# Varying an antibody Fv against glutathione S-transferase

A leucine in a loop of the target, an actinomycete glutathione S-transferase, lay within reach of both chains of the starting antibody Fv. All structures and changes in binding described here were computed, and none was measured.

Target sequence: MTLQHIALESDWQAAQATGTYPISTRGRLIAEEGFMHCSGSPEQRGGVVSRFYADVTEPLLVLTLDEQALAAHGLDVRYEPAVLGGDELFPHVYGGDLPVGCVSQVDPLER

Starting design: VH: EVQLVESGGGLVQPGRSLRLSCAASGFISPYSSTNWVRQAPGKGLEWVSGINMFDGRISYADSVQGRFTISRDNGKNSLYLQMNSLRAEDTALYFCAKQSLLRPPGKTRDVWGQGTMVTVSS VL: QSELTQPRSVSGSPGQSVTISCTGSSSNIGAGMPVHWYQQHPGKAPKLLISGDDERPSGVPDRFSGSKSGNTASLTISGLQAEDEADYYCQSYDDSLKFWVFGTGTDVTVL

Predicted complex (target, then binder):
């Protein structure tokens, strides 16, 4: 399972300067949501892009997270339904803002 | 915060059509549903139709299935209800509403519009 | 269409407590689906009072409280005031039917 998150390039650049990435999903902070929304497969990631980022013209990145690094920083990955009544499980990262060292790979989102 | 404003209501004869619009002022979270709820004069709230904004699932109440079509336009940040083959029992105040699909709901607040009146009378 | 059962009316004197019940089934409240409570004054849109069984949104007085057990949710108004005279609706999600269900509504009268 590959653990990934869609980010604005500008947000990721800001996070590299501060050491932590604070965004849960488009328009929402991790502090507001209580966890970071992630995708566990290319199909889940594609769904997030198509439904929530179709109108975004800014550059987007795919952040790949390192689960060992998450655990070392005390962050917990839980697979939960993304929405009420949903059967599909999505990974959510609990425990606070994301240390940039937990990101093992950064790719441009091709679309 | 998001505000919702409905429009398109009016007086129409049975069998005719109306299209209701709901304009949103602000970002609607992907982890919410957007819905039409109606209230006939002196009656309770009745859910009519909704869209799950996360997976796109659309649902209708039995009373409107096959006659009403819900849709959205993300570019205009709007929700629509196309109402065909209107009947007298469709007479109601129609609300547009947004509700969190998270459990617990998180910090996302539910939002309701003020409603638009639809009167179906011969 | 499924609906949640509420008493038709409840009354109390200023300063008293009233409780409104909301009874559903194993496919909604009994399945653990969240229960929301709305207050509606005549000619106004419904206003959210209680979210997710027991949470008060910002700006809702602490005299409003919610609880849930089994197939039944309850809204309690302690220290009843004249402005609490309104209709009250519970609402949940039916996990079998995959849509909203509303309660039948309760008319609260302040004597």
């Amino acid at each position: 399972m590959t653990l990934q998150h869609i980010a604005l390039e500008s947000d990721w650049q800001a996070a590299q300067a501060t050491g932590t990435y604070p965004i849960s999903t488009r328009g929402r902070l991790i502090a507001e949501e209580g966890f970071m929304h992630c995708s566990g497969s290319p199909e889940q990631r594609g769904g997030v892009v198509s439904r929530f980022y179709a109108d975004v013209t800014e550059p987007l990145l795919v952040l790949t997270l390192d689960e060992q690094a998450l655990a070392a920083h005390g962050l917990d990955v839980r697979y939960e339904p993304a929405v009420l009544g949903g059967d599909e499980l999505f990974p959510h990262v609990y425990g606070g803002d994301l240390p940039v060292g937990c990101v093992s790979q950064v790719d441009p989102l091709e679309r | 915060e998001v505000q919702l404003v409905e429009s398109g209501g009016g007086l129409v004869q049975p069998g005719r059509s109306l299209r209701l619009s709901c304009a949103a002022s602000g970002f609607i979270s992907p982890y919410s549903s957007t819905n039409w709820v109606r209230q006939a004069p002196g009656k309770g709230l009745e859910w009519v139709s909704g869209i799950n904004m996360f997976d796109g699932r659309i649902s209708y109440a039995d009373s409107v299935q096959g006659r009403f079509t819900i849709s959205r336009d993300n570019g205009k940040n709007s929700l629509y209800l196309q109402m065909n083959s209107l009947r007298a029992e469709d007479t109601a105040l129609y609300f547009c509403a947004k509700q969190s699909l998270l459990r617990p709901p998180g910090k996302t607040r539910d939002v309701w519009g003020q409603g638009t009146m639809v009167t179906v009378s011969s | 269409q499924s609906e949640l059962t509420q008493p038709r009316s409840v009354s109390g004197s200023p300063g008293q407590s009233v409780t409104i019940s909301c009874t559903g089934s194993s496919s909604n409240i009994g399945a653990g689906m969240p229960v929301h409570w709305y207050q509606q004054h005549p000619g106004k849109a419904p206003k959210l009072l209680i979210s997710g069984d027991d949470e008060r949104p910002s700006g809702v007085p602490d005299r409003f409280s919610g609880s849930k057990s089994g197939n039944t949710a309850s809204l309690t108004i302690s220290g009843l005031q004249a402005e609490d005279e309104a209709d009250y609706y519970c609402q949940s999600y039916d996990d079998s039917l995959k849509f909203w269900v509303f309660g039948t509504g309760t008319d609260v009268t302040v004597l």

Binder residues are labelled VH or VL and numbered sequentially along each chain, not by an antibody scheme. That leucine, target L84, touched VH L101, VL P34 and VL Y93. Elsewhere, the VH loops reached target R26, R28, E32, H37, R51, F52 and their neighbours.

## 1. VH Y31D

VH Y31, in CDR-H1, rested against target T25, H37 and A82 and hydrogen-bonded to H37. In the Y31D variant, predicted recognition of the target was better.

The aspartate formed a salt bridge with target R28, and the pose shifted. VH F54 gained packing against target R51, VH R72 moved away from that like charge, and VL K98 lost its hydrogen bond to the target G85 backbone. Better electrostatics probably outweighed the lost contacts, and Y31D was carried forward.

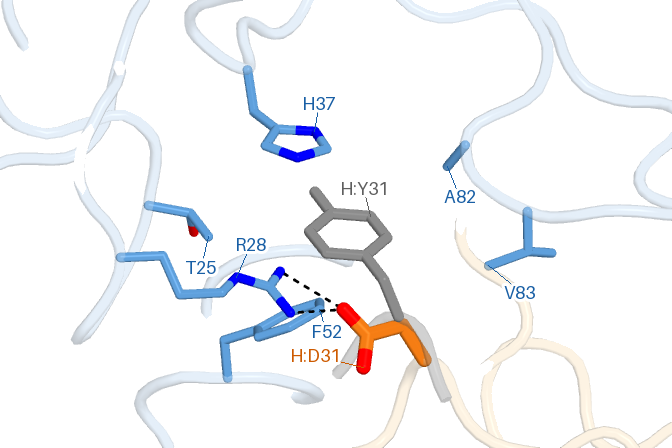
VH Y31D, with the old side chain gray, the new one orange and target residues, including T25, R28 and H37, blue. Each close-up shows one of several predicted models, with close polar atoms joined by dashes; the text follows the consensus of the predictions, so the two can differ.

## 2. VH D55Y

VH D55, in CDR-H2, had no lasting contact with the target. Replacing it with tyrosine brought a large predicted loss in complex formation.

The candidate could not be placed reliably on the target, so contacts did not explain the loss.

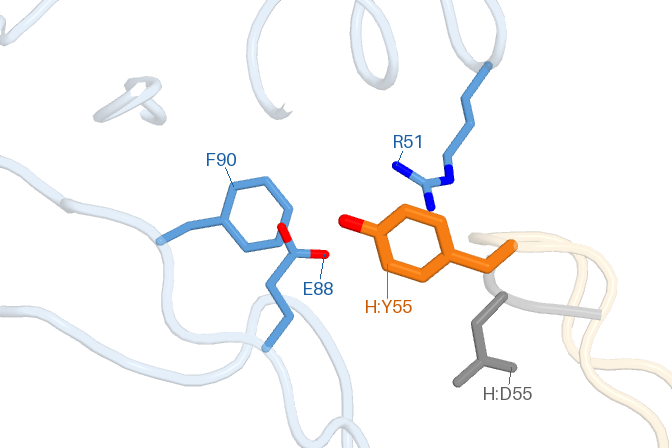
VH D55Y laid onto the earlier design's pose, near target R51, E88 and F90.

## 3. VH F54Q

VH F54, in CDR-H2, nestled among target R51, F52, A82, V83 and F90, and its backbone hydrogen-bonded to R51. Relative to the best design so far, F54Q was predicted to strongly disfavor complex formation.

Glutamine kept only the contact with target V83. A flexible, polar side chain was probably a poor substitute for a ring in this largely hydrophobic patch.

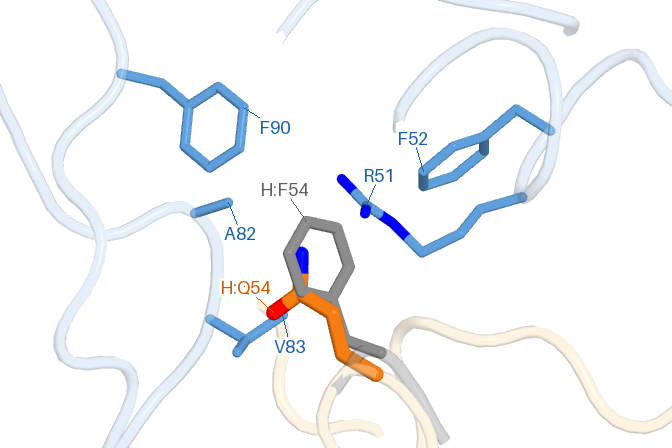
VH F54Q among target R51, F52, A82, V83 and F90.

## 4. VH F54M and L102G

This candidate put methionine into the same patch and removed the side chain of VH L102, a CDR-H3 residue that grazed target R28, E33 and A82. In the double variant, modelled recognition was far poorer.

No dependable pose emerged. Losing the ring or loosening CDR-H3 with glycine could each have contributed, but their effects could not be separated.

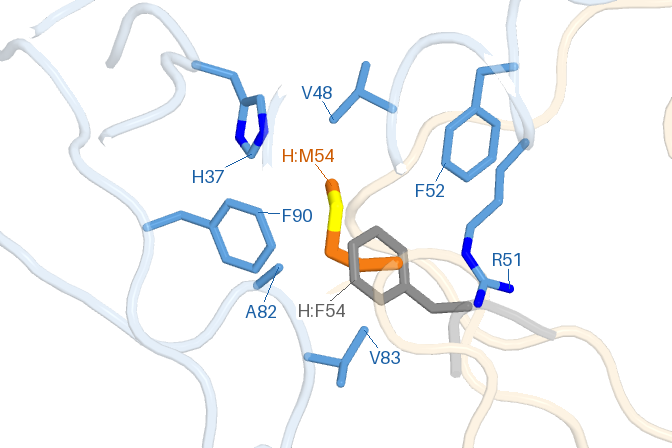
VH F54M with target residues including R51, F52, V83 and F90.

## 5. VH N52I

VH N52, in CDR-H2, only brushed target V83 and L84. The computed consequence of isoleucine here was a large loss in binding.

Isoleucine made no persistent contact, the pose moved, and VH R57 lost a salt bridge with target D87. The small, polar asparagine may have supported the loop's shape in a way that a branched hydrophobic residue could not.

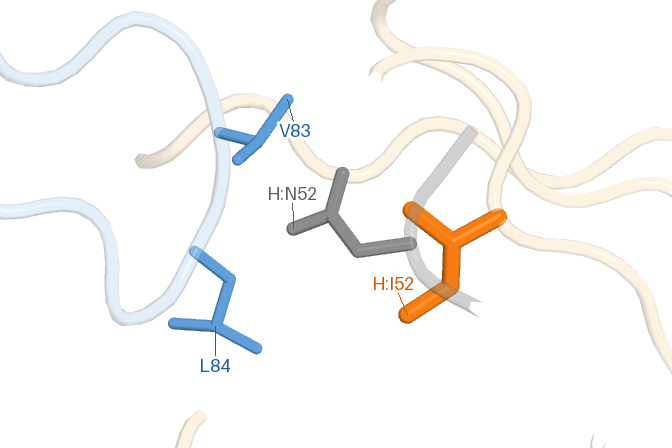
VH N52I beside target V83 and L84.

## 6. VH F54T

Threonine replaced the VH F54 ring that lay against target R51, F52, A82, V83 and F90. Compared with the best design so far, F54T was expected to make complex formation much less favorable.

The candidate's position on the target was uncertain. Threonine was probably too short and polar to fill the ring's space.

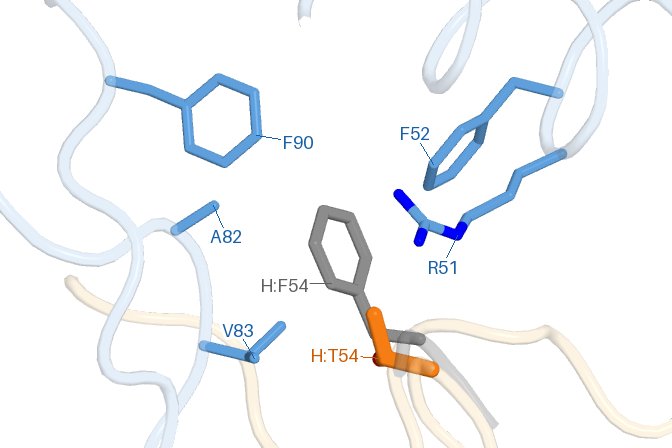
VH F54T with target R51, F52, A82, V83 and F90.

## 7. VH D31F and R57S

VH D31 paired with target R28, while VH R57, in CDR-H2, formed a salt bridge with target D87 and a hydrogen bond to the G85 backbone. With D31F and R57S together, predicted recognition was poorer.

In a shifted pose, phenylalanine lay against target H37, A82 and V83, and serine made no stable contact. The new packing apparently did not repay the lost polar interactions, though neither mutation could be blamed alone.

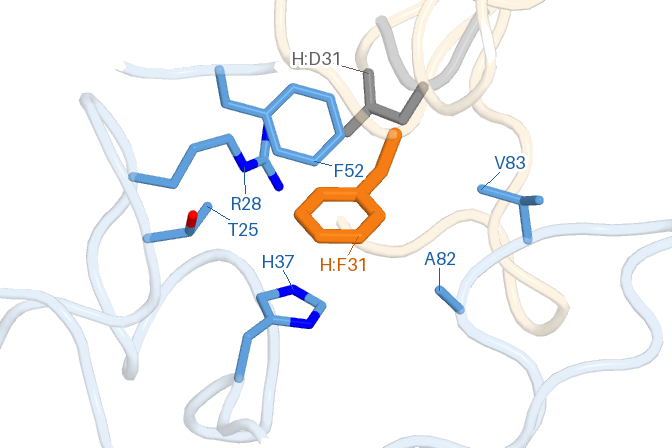
VH D31F with target residues including R28, H37, A82 and V83.

## 8. VH F54W

Tryptophan took the place of VH F54 in the patch formed by target R51, F52, A82, V83 and F90. The predicted result for complex formation was a gain.

It kept the same partners and the backbone hydrogen bond to target R51, although VH R57 let go of target G85 and D87. The larger ring probably filled the patch more completely. F54W joined Y31D in the best design so far.

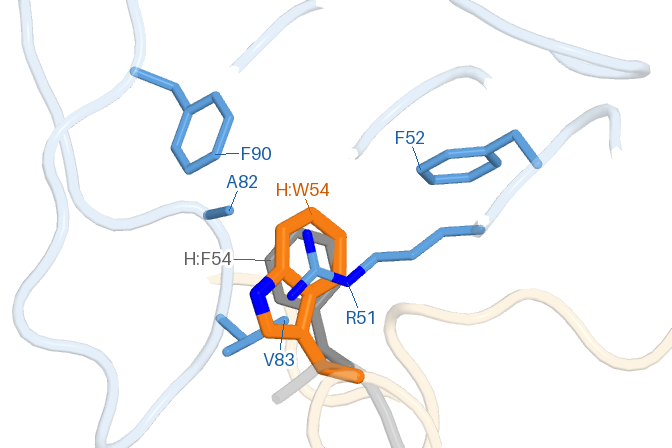
VH F54W among target R51, F52, A82, V83 and F90.

## 9. VH D55Y

VH D55, now next to W54, still had no regular partner on the target. Against the best design so far, D55Y was predicted to disfavor binding heavily.

Again there was no trustworthy pose to explain why. A neighbouring tryptophan was evidently not enough to accommodate this tyrosine.

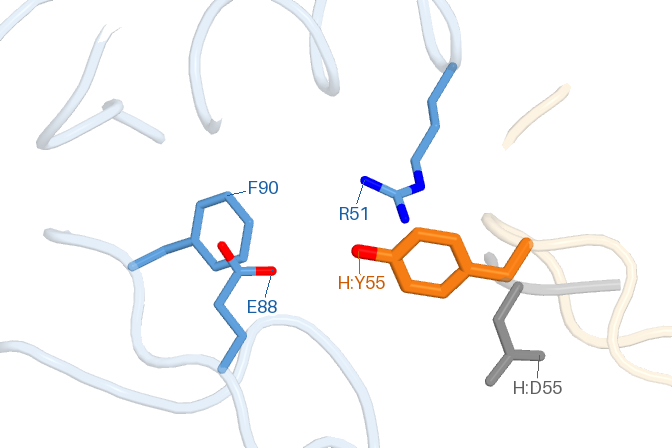
VH D55Y superimposed on the earlier design's pose, with target R51, E88 and F90.

## 10. VH D31F

Phenylalanine replaced VH D31, the salt-bridge partner of target R28, this time as a single mutation. In this variant, computed recognition was far poorer.

The pose shifted and the ring touched only target V83. VH S29 lost a hydrogen bond to target R28, and VH P30 lost its packing against target R51. Position 31 seemed to need a polar group, which both aspartate and tyrosine had offered.

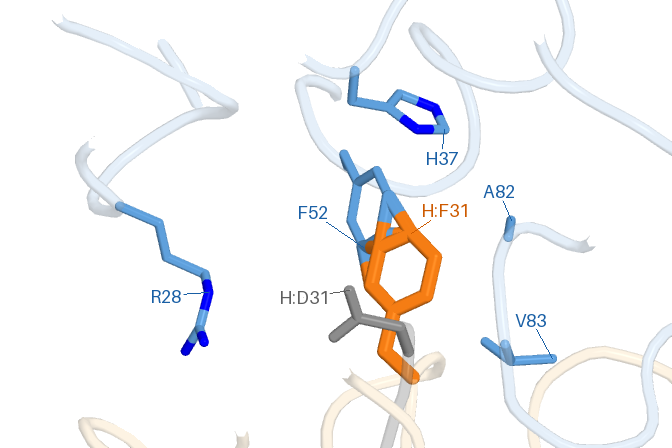
VH D31F near target R28, H37, F52, A82 and V83.

## 11. VH P30V

VH P30, in CDR-H1, leaned on the helical target residues R51 and F52. Changing it to valine meant a loss in predicted binding.

Valine kept these contacts, but the pose moved. VH S29 lost its hydrogen bond to target R28, while VH R57 regained one to the target G85 backbone. Proline's rigidity may have helped position CDR-H1.

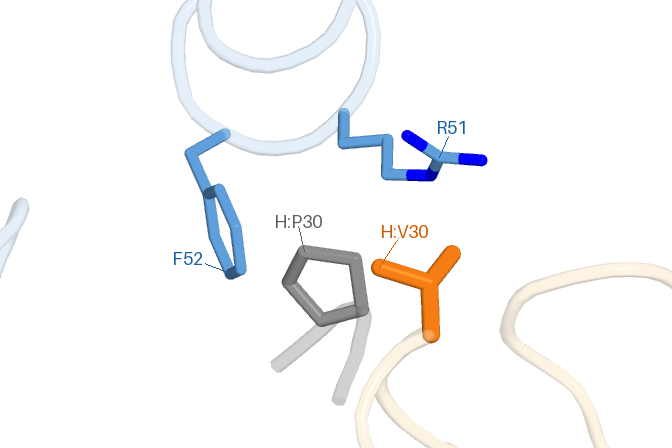
VH P30V beside target R51 and F52.

## 12. VH P30W

A much bulkier residue, tryptophan, replaced VH P30 against target R51 and F52. Relative to the best design so far, P30W was modelled as disfavoring complex formation.

Tryptophan touched only target R51. VH R57 recovered its bonds to target G85 and D87, but VH S29 again lost target R28. That loss, shared with valine, suggested that proline's effect on loop shape mattered more than bulk.

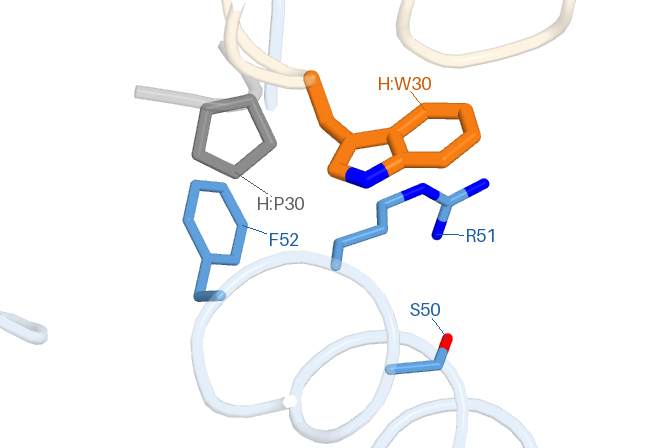
VH P30W beside target S50, R51 and F52.

## 13. VH G106W

VH G106, in CDR-H3, made glancing contact with target E33. In the G106W variant, predicted recognition was about the same.

Tryptophan found no consistent partner and probably pointed away from the interface. The mutation was not kept.

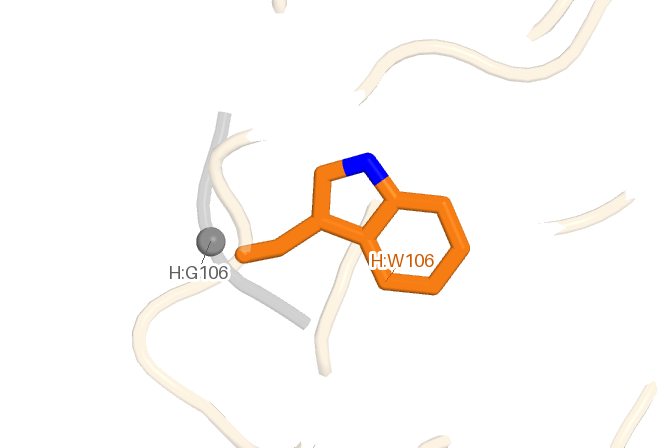
VH G106W, with the old binder laid onto the new pose and no target residue close enough to draw.

## 14. VH D31Y and D55Y

Tyrosines replaced both VH D31, which paired with target R28, and VH D55, which had no settled contact. Their joint effect on complex formation was a predicted gain.

The restored VH Y31 lay against target T25, H37 and F52 and hydrogen-bonded to H37, while VH Y55 rested on target G86. VH T108 took over from VH S29 in hydrogen-bonding to target R28.

Separately, each tyrosine had fared worse than aspartate in earlier designs. With VH W54 present, Y31 may have settled the Fv in a way that left room for Y55, but neither mutation could be credited alone. Both were carried forward.

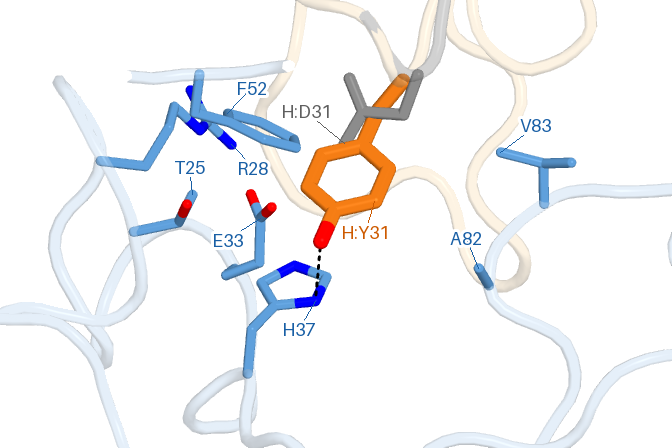
VH D31Y with target residues including T25, R28, H37 and F52.

## 15. VH R103E

VH R103, in CDR-H3, only skimmed target L84. Relative to the best design so far, reversing its charge was predicted to strongly disfavor complex formation.

No reliable pose was found. Glutamate may have been repelled by target E32 and E33, or may have disturbed the loop, but no contacts were available to confirm either idea.

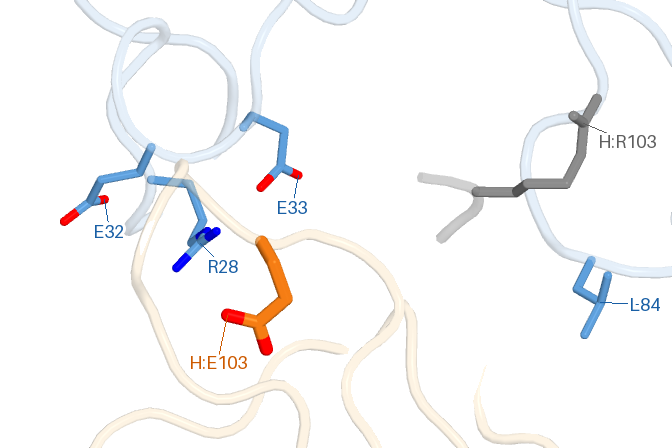
VH R103E laid onto the earlier design's pose, with target R28, E32, E33 and L84.

## The resulting design and what the target favors

Candidate 14 was the best overall, with far better predicted binding than the start and moderate confidence in its modelled interface. Because VH position 31 had returned to tyrosine, it differed from the start only by VH F54W and D55Y.

Final design: VH: EVQLVESGGGLVQPGRSLRLSCAASGFISPYSSTNWVRQAPGKGLEWVSGINMWYGRISYADSVQGRFTISRDNGKNSLYLQMNSLRAEDTALYFCAKQSLLRPPGKTRDVWGQGTMVTVSS VL: QSELTQPRSVSGSPGQSVTISCTGSSSNIGAGMPVHWYQQHPGKAPKLLISGDDERPSGVPDRFSGSKSGNTASLTISGLQAEDEADYYCQSYDDSLKFWVFGTGTDVTVL

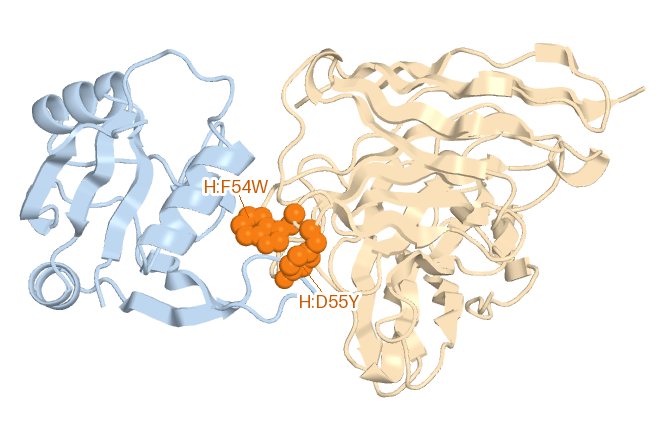
The whole final complex, with the target pale blue, the binder pale orange and the side chains changed by VH F54W and D55Y as orange spheres.

The predictions favored a large aromatic residue at VH 54, against target R51, F52, A82, V83 and F90. Tryptophan did best, and small or polar replacements did badly. At VH 31 they favored a side chain with a polar partner, either aspartate for target R28 or tyrosine for target H37, over phenylalanine. Tyrosine at VH 55 was favored only alongside VH Y31 and W54, so these positions are best judged together.

The rest of the modelled interface relied on VH F27 against target R26 and F52, and on VH L101, VL M33 and VL P34 around target V83 and L84. VH L102 and K107 met target E33 and E32, and VH T108 hydrogen-bonded to target R28.

The predictions also favored keeping proline at VH 30 and avoiding isoleucine at VH 52 and glutamate at VH 103. The original residues at those last two positions hardly touched the target, so sparse contact did not mean that a position was free to change.